User: How does a small protein grip a surface that mixes positively charged arginines with histidines, aromatic rings and an exposed proline? That is the problem at this mostly helical site on a DUF4406 domain-containing protein from Actinomycetaceae.

Target: MKDLDLFRNGEGYRDPTAYAALCHIDEPDYVPKALVYICSPYRGDTGANMRLAREFCATAVDAGYAPIAPHLLLTQFMDDDNPHQRHRAFGINKHLLQVCQELWVYEPRISHGMRQEITWARQLHKPIRFFNHDFQEVTQ

Starting minibinder: MSEELKKIFEEEKEKYEKSKNALPITEEQLEFIKNLLEEIEKVVKGKVDEEDLEDIVEDVIVHTVYDPEIMNLALKKEYIEFLGDLFAQ

In silico complex, binder last:
């Protein structure tokens, strides 16, 4: 810690009882169970699909995982209607899947792009988990 | 190519050419695309619907134009195998 002392009460001395009480509200060290690639639809109703991806990511966080949804990230600065940028995004997505430990798939609607990601995960021997409309895993 | 695939190719080629800042397809690339699609059709025959073929053709055009390495024989073969795996389910 820096020389910042949050537990001196204005009289210039430390109060160990107050310090101990504040430390009891410390969150435990958070280490995600795994980095997971969020595989869900994008093309079509992109607004609805982005909300779906955000909810899927939130579910992964609540379960103790570190989610990455490339179509939430890359669409902030890449144009899917530009064929050069779409080709580049394909390569970025493949790389991101290579570094992720698992693929999480929204099962109710599997697009062509999602089938590509599933095939990559199979070839890379990564665990693939499927989730229903309520984001509950369908094969346990 | 089958008549269905030829029709889809012409439609997807037109969509590509109208897209934002699309690079022109060279004669060499066009010949490569047609040959690659013919090979892919043999691998996926009976396993794909029209929407699948549209997606395949769109991808082949974009990858050929923006990744000149795909015209390398080994990388072409790897891509065909990937598509075979994609639809072998």
């Amino acid at each position: 810690m820096k020389d910042l002392d949050l537990f001196r009460n204005g009289e210039g001395y430390r109060d160990p009882t107050a310090y101990a009480a504040l430390c009891h509200i410390d969150e435990p060290d958070y280490v995600p169970k795994a980095l997971v690639y969020i595989c869900s639809p994008y093309r079509g109703d992109t607004g609805a699909n982005m909300r779906l991806a955000r909810e899927f990511c939130a579910t992964a966080v609540d379960a103790g995982y570190a989610p990455i949804a490339p179509h939430l990230l890359l669409t902030q600065f890449m144009d899917d209607d530009n064929p050069h940028q779409r080709h580049r995004a394909f390569g970025i997505n493949k790389h991101l899947l290579q570094v992720c430990q698992e693929l999480w798939v929204y099962e109710p609607r599997i697009s062509h792009g999602m089938r590509q990601e599933i095939t990559w995960a199979r070839q890379l021997h990564k665990p693939i988990r499927f989730f229903n409309h309520d984001f509950q895993e369908v094969t346990q | 190519m089958s008549e269905e695939l030829k029709k889809i190719f012409e439609e997807e080629k037109e969509k590509y050419e109208k897209s934002k800042n699309a690079l022109p397809i060279t004669e060499e690339q066009l010949e490569f695309i047609k040959n690659l699609l013919e090979e892919i059709e043999k691998v996926v025959k009976g396993k794909v619907d029209e929407e699948d073929l549209e997606d395949i053709v769109e991808d082949v055009i974009v990858h050929t134009v923006y990744d000149p390495e795909i015209m390398n024989l080994a990388l072409k073969k790897e891509y065909i195998e990937f598509l075979g795996d994609l639809f072998a389910q």

Expert: It has to reconcile charge, hydrogen bonding and shape. Every structure and outcome here is computed, and none is measured. At the start, binder helix 3 faces target R43, P83, R86, H87 and H112, while binder helix 4 lies along the target stretch from R115 to Q123.

User: What does the binder mutation D67N do as a first step?

Expert: It ranks lower than the parent sequence, meaning the best design so far. Binder D67, in a loop, rests against target H87, and with asparagine there is no reliable bound arrangement. The two side chains are similar in size, so the lost charge may matter.

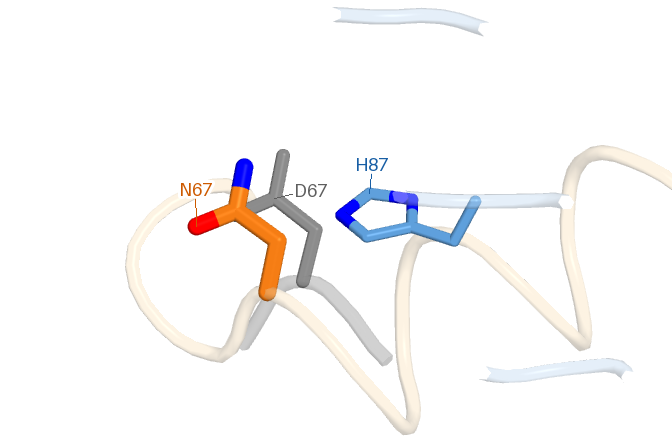
D67N beside target H87, with the old side chain gray, the new one orange and target residues blue. The close-ups each come from a single predicted structure, whose polar contacts are dashed; the text counts only contacts that most of the models share.

User: What about D52A with D67A?

Expert: The pair comes out far behind in the prediction. The alanines remove binder D52's salt bridge to target R115 and the acid beside target H87, and the binder's placement becomes uncertain. Neither mutation can be blamed alone.

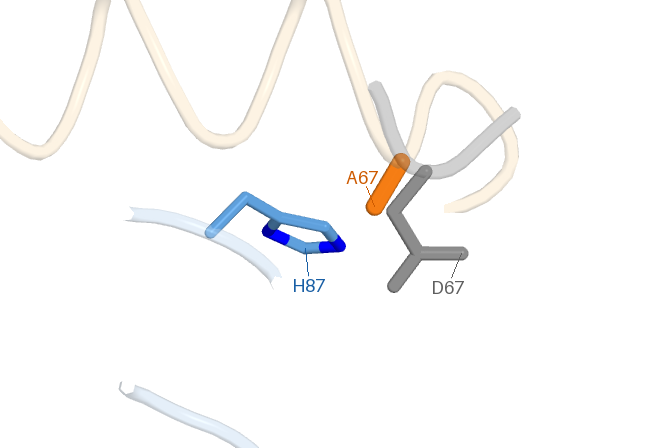
D67A beside target H87.

User: And F82A with F87N?

Expert: The ranking hardly moves, so the parent sequence stays. Binder F82 covers target Q116, T119 and W120, of which alanine reaches only T119. Binder N87 gives up a faint contact with target H112 and R115. The binder also shifts, losing some contacts but pairing its D55 with target R43, which may compensate.

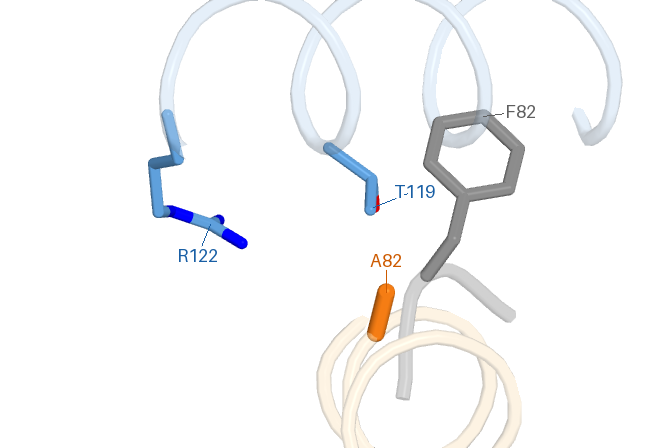
F82A near target T119 and R122, with the old binder laid onto the new pose.

User: How does L86F fare?

Expert: It ranks far lower. Binder L86, in helix 4, sits against target R115 and Q116, and the variant has no dependable pose. A rigid ring may be too bulky here.

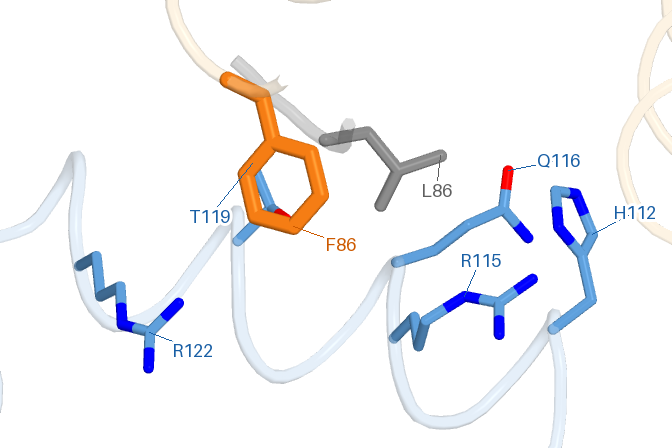
L86F laid onto the earlier pose, near target R115, Q116 and T119.

User: What happens with D55S and H63I?

Expert: Together they are expected to reduce affinity. In helix 3, serine keeps the aspartate's contact with target H112. Binder H63, however, hydrogen-bonds to target H87 and touches target F90, while isoleucine only grazes that histidine. The missing bond is a plausible cause, though a charge disappears too.

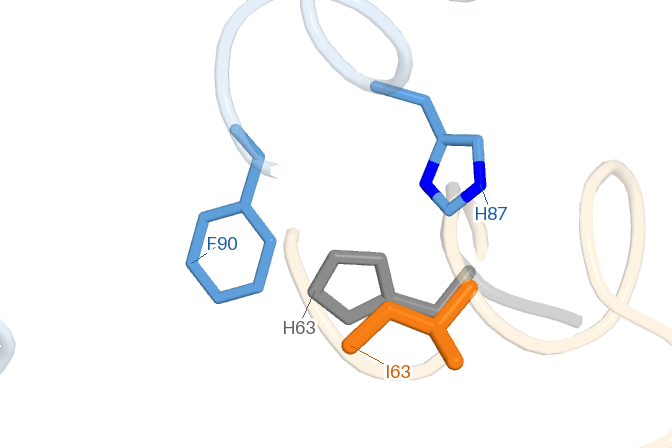
H63I near target H87 and F90.

User: What about L75R?

Expert: It ranks higher and joins the parent sequence. Neither leucine nor arginine at this helix 4 position makes lasting contact with the target, so the contacts do not explain the gain.

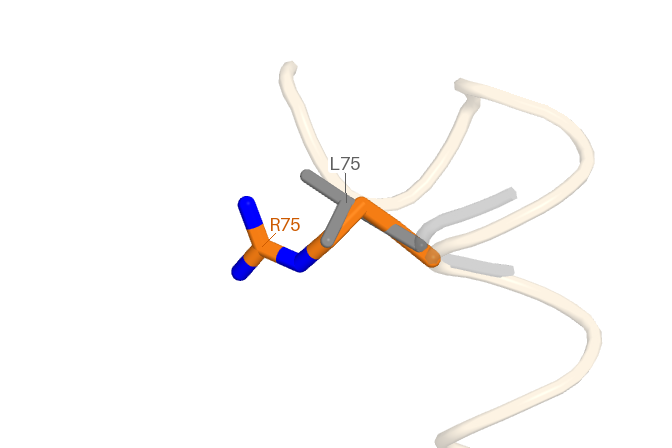
L75R, with no target residue close enough to draw.

User: And H63N?

Expert: It comes out about level and is not kept. Asparagine preserves the hydrogen bond to target H87, although the contact with target F90 goes, as does binder D67's with target H87. Set beside the isoleucine variant, this suggests that hydrogen bonding matters more here than a ring.

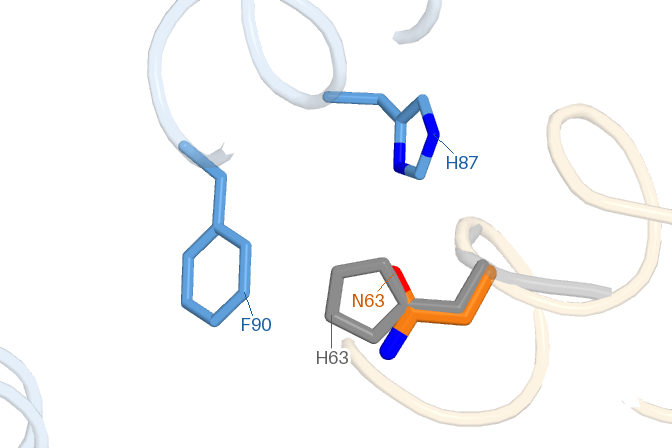
H63N near target H87 and F90.

User: What does F87W do?

Expert: Predicted affinity is essentially unchanged, and the parent sequence stands. Tryptophan in helix 4 leans on target H112 and R115, which phenylalanine only brushes. But binder D52 loses its salt bridge to target R115, and binder D85 its hydrogen bond to target Q123, perhaps cancelling the benefit.

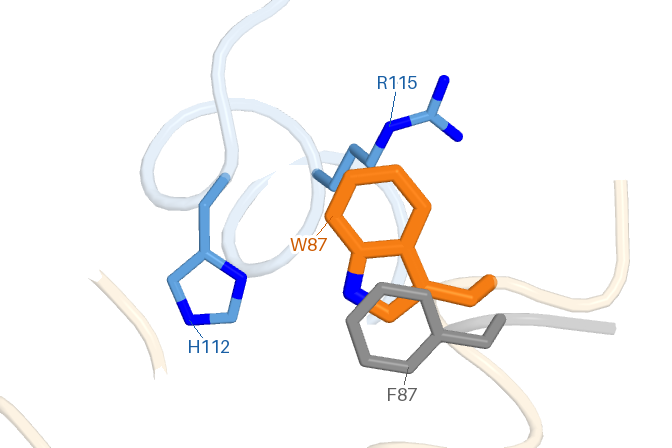
F87W beside target H112 and R115.

User: How about A22G?

Expert: That step ranks far lower. Binder A22, in a loop, only skims target P83, yet with glycine the binder cannot be placed with confidence. So slight a contact explains little; glycine may make the loop too flexible.

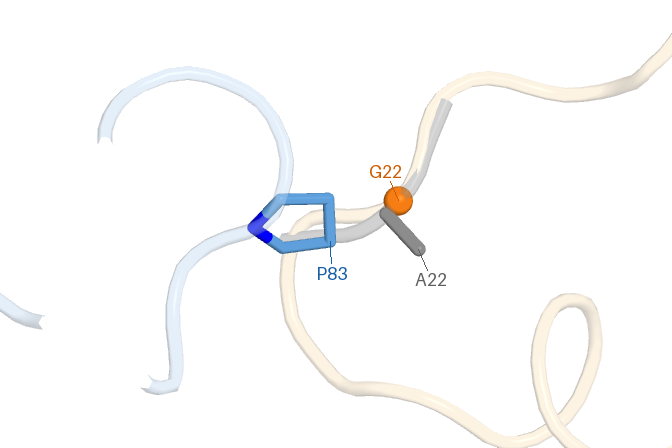
A22G near target P83.

User: What comes of E58R?

Expert: It is expected to reduce affinity sharply. Binder E58, in helix 3, forms salt bridges with target R43 and R86. Arginine puts a positive charge next to both, presumably turning attraction into repulsion.

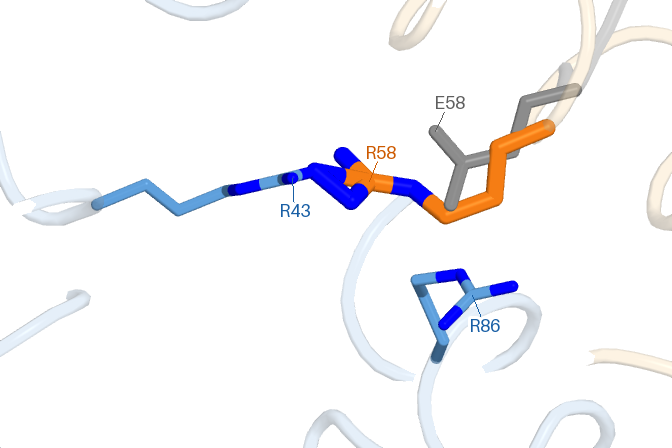
E58R beside target R43 and R86.

User: And D55F with E58Q?

Expert: They come out behind in the prediction. Binder F55 keeps the contact with target H112 and adds target Q116, but Q58 on the binder lets go of both arginines. Binder D59 and H63 also lose their hydrogen bonds. The new contacts apparently cannot replace these polar ones, though each mutation's share is unclear.

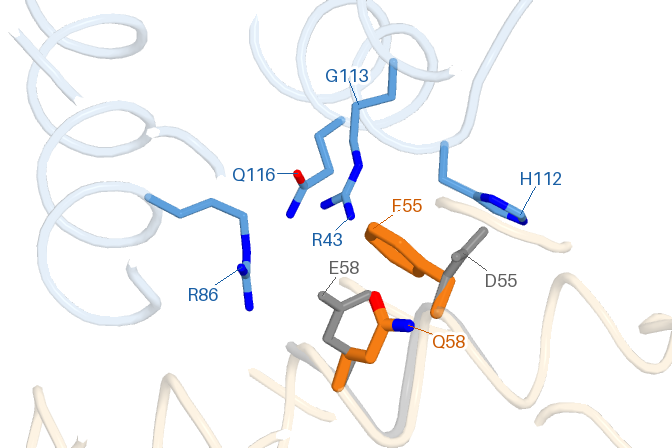
D55F and E58Q near target R43, R86, H112 and Q116.

User: What about E58D with L86T?

Expert: This pair ranks higher, and both mutations are carried forward. The shorter binder D58 keeps the salt bridge to target R86, while binder D55 takes over target R43. Binder T86 retains leucine's contacts with target R115 and Q116 and adds a hydrogen bond to target T119. Binder F87 also settles against target H112 and R115. A small hydroxyl-bearing side chain seems suited to this polar patch, but either mutation could supply the gain.

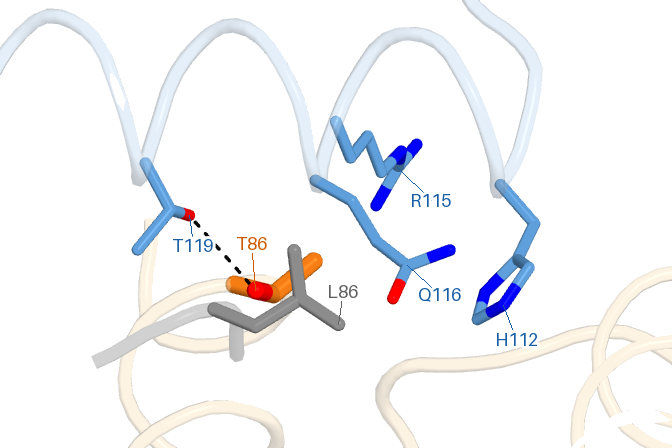
L86T near target H112, R115, Q116 and T119.

User: How do Y66H and L83Y fare?

Expert: They rank lower. In helix 3, histidine touches target P83, H84 and H87, just as tyrosine does. In helix 4, Y83 brushes target H112 and Q116, where leucine has no stable contact. Binder T86 loses contact with target Q116, and binder F87 with target H112, so the added bulk may unsettle that helix, though the smaller ring at binder position 66 could also contribute.

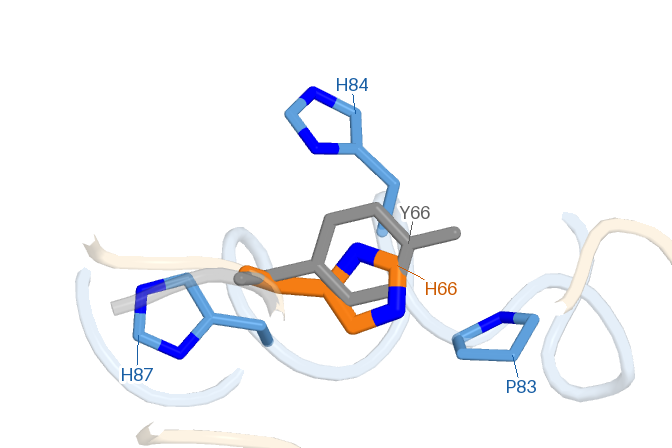
Y66H beside target P83, H84 and H87.

User: What does S19D do?

Expert: The mutation is expected to reduce affinity. Binder S19, in a loop, rests on target P83, whereas aspartate only grazes target D81, N82 and P83. An acid may be unwelcome so near the target's own aspartate.

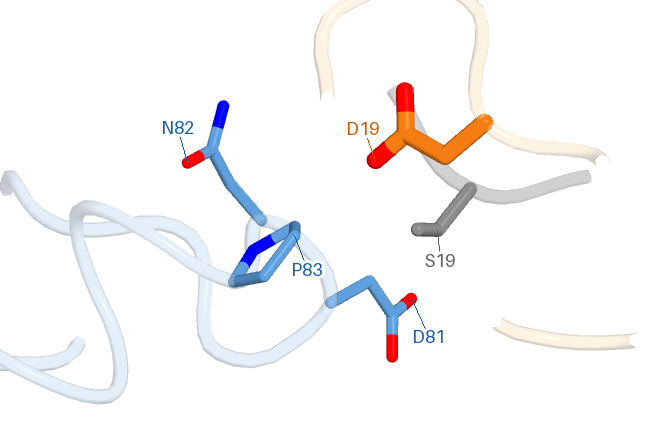
S19D near target D81, N82 and P83.

User: And F82E with T86E?

Expert: This step comes out behind. Binder E82 keeps contact with target T119 and hydrogen-bonds to target Q123, but leaves target Q116 and W120. Binder E86 trades the hydrogen bond to target T119 for one to target H112. Two partly buried charges may cost more than those bonds return.

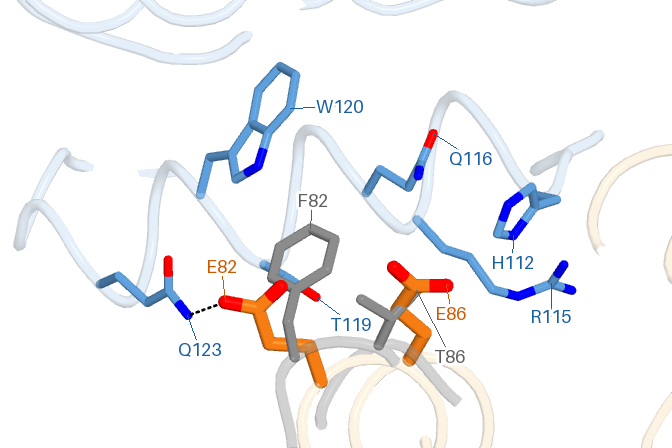
T86E and F82E near target H112, R115, Q116, T119, W120 and Q123.

User: What happens with D55V and D58P?

Expert: The variant ranks lower. Binder V55 still touches target H112 but cannot pair with target R43, and binder P58 scarcely reaches target R86. Binder D59 switches from target H112 to a salt bridge with target R86. Removing both acids probably hurts, and proline may also strain helix 3.

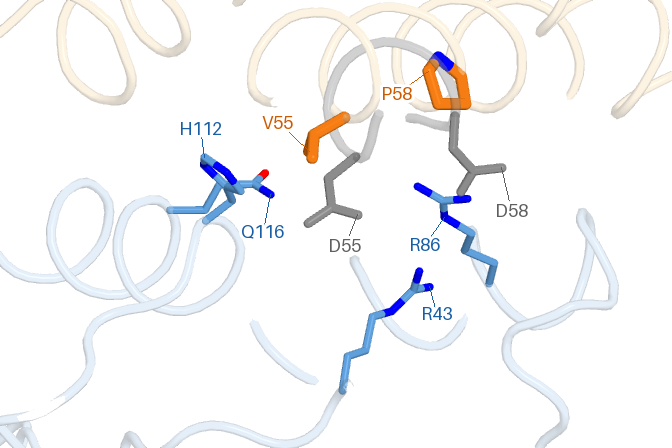
D55V and D58P near target R43, R86, H112 and Q116.

User: What about F87Y?

Expert: It comes out far ahead in the prediction and is kept. Tyrosine holds phenylalanine's contacts with target H112 and R115 and adds a hydrogen bond to that histidine. The hydroxyl is the likely reason, since tryptophan, on an earlier parent sequence, makes the same contacts without the bond and brings no gain.

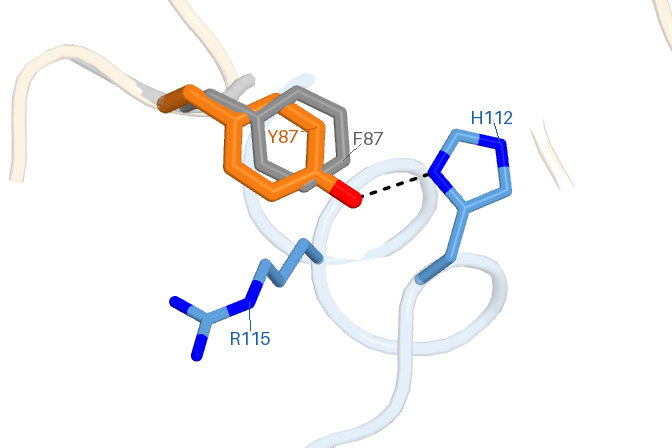
F87Y beside target H112 and R115.

User: Which design ranks highest overall?

Expert: The one carrying E58D, L75R, L86T and F87Y. It ranks far higher than the start, and its interface is predicted with confidence.

Final sequence: MSEELKKIFEEEKEKYEKSKNALPITEEQLEFIKNLLEEIEKVVKGKVDEEDLEDIVDDVIVHTVYDPEIMNLARKKEYIEFLGDTYAQ

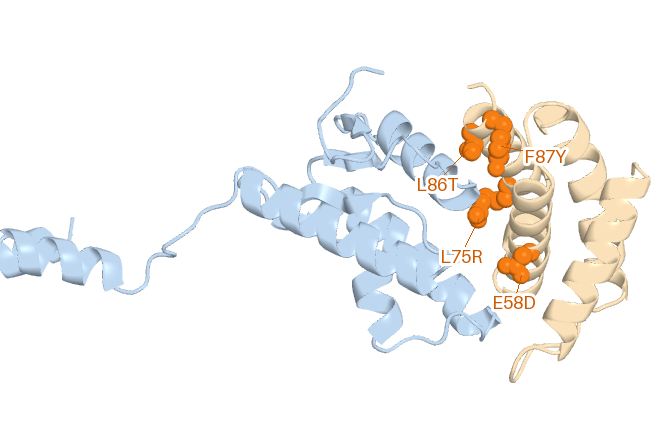
The whole final complex, with the target pale blue, the binder pale orange and side chains that differ from the start as orange spheres.

User: So what does this target want from a binder?

Expert: The predictions favor an acidic helix 3, with binder D55 and D58 facing target R43 and R86, and binder D59 hydrogen-bonding to target H112 and Q116. Binder position 63 suits a hydrogen-bond partner for target H87, either histidine or asparagine. Binder Y16, S19, V62 and Y66 gather around target P83.

On helix 4, they favor a small polar threonine at 86, reaching target T119, and a tyrosine at 87 that both leans on and hydrogen-bonds to target H112. Binder F82 covers target W120, although alanine is tolerated in one paired step with a shifted pose. Arginine at binder position 75 helps for reasons the contacts do not show.

They disfavor a positive charge at binder position 58, phenylalanine at 86, glycine at 22, aspartate at 19 and removal of the acid at 67. With less certainty, since the mutations come in pairs, they also argue against stripping the acids from both 55 and 58, or placing glutamates at both 82 and 86.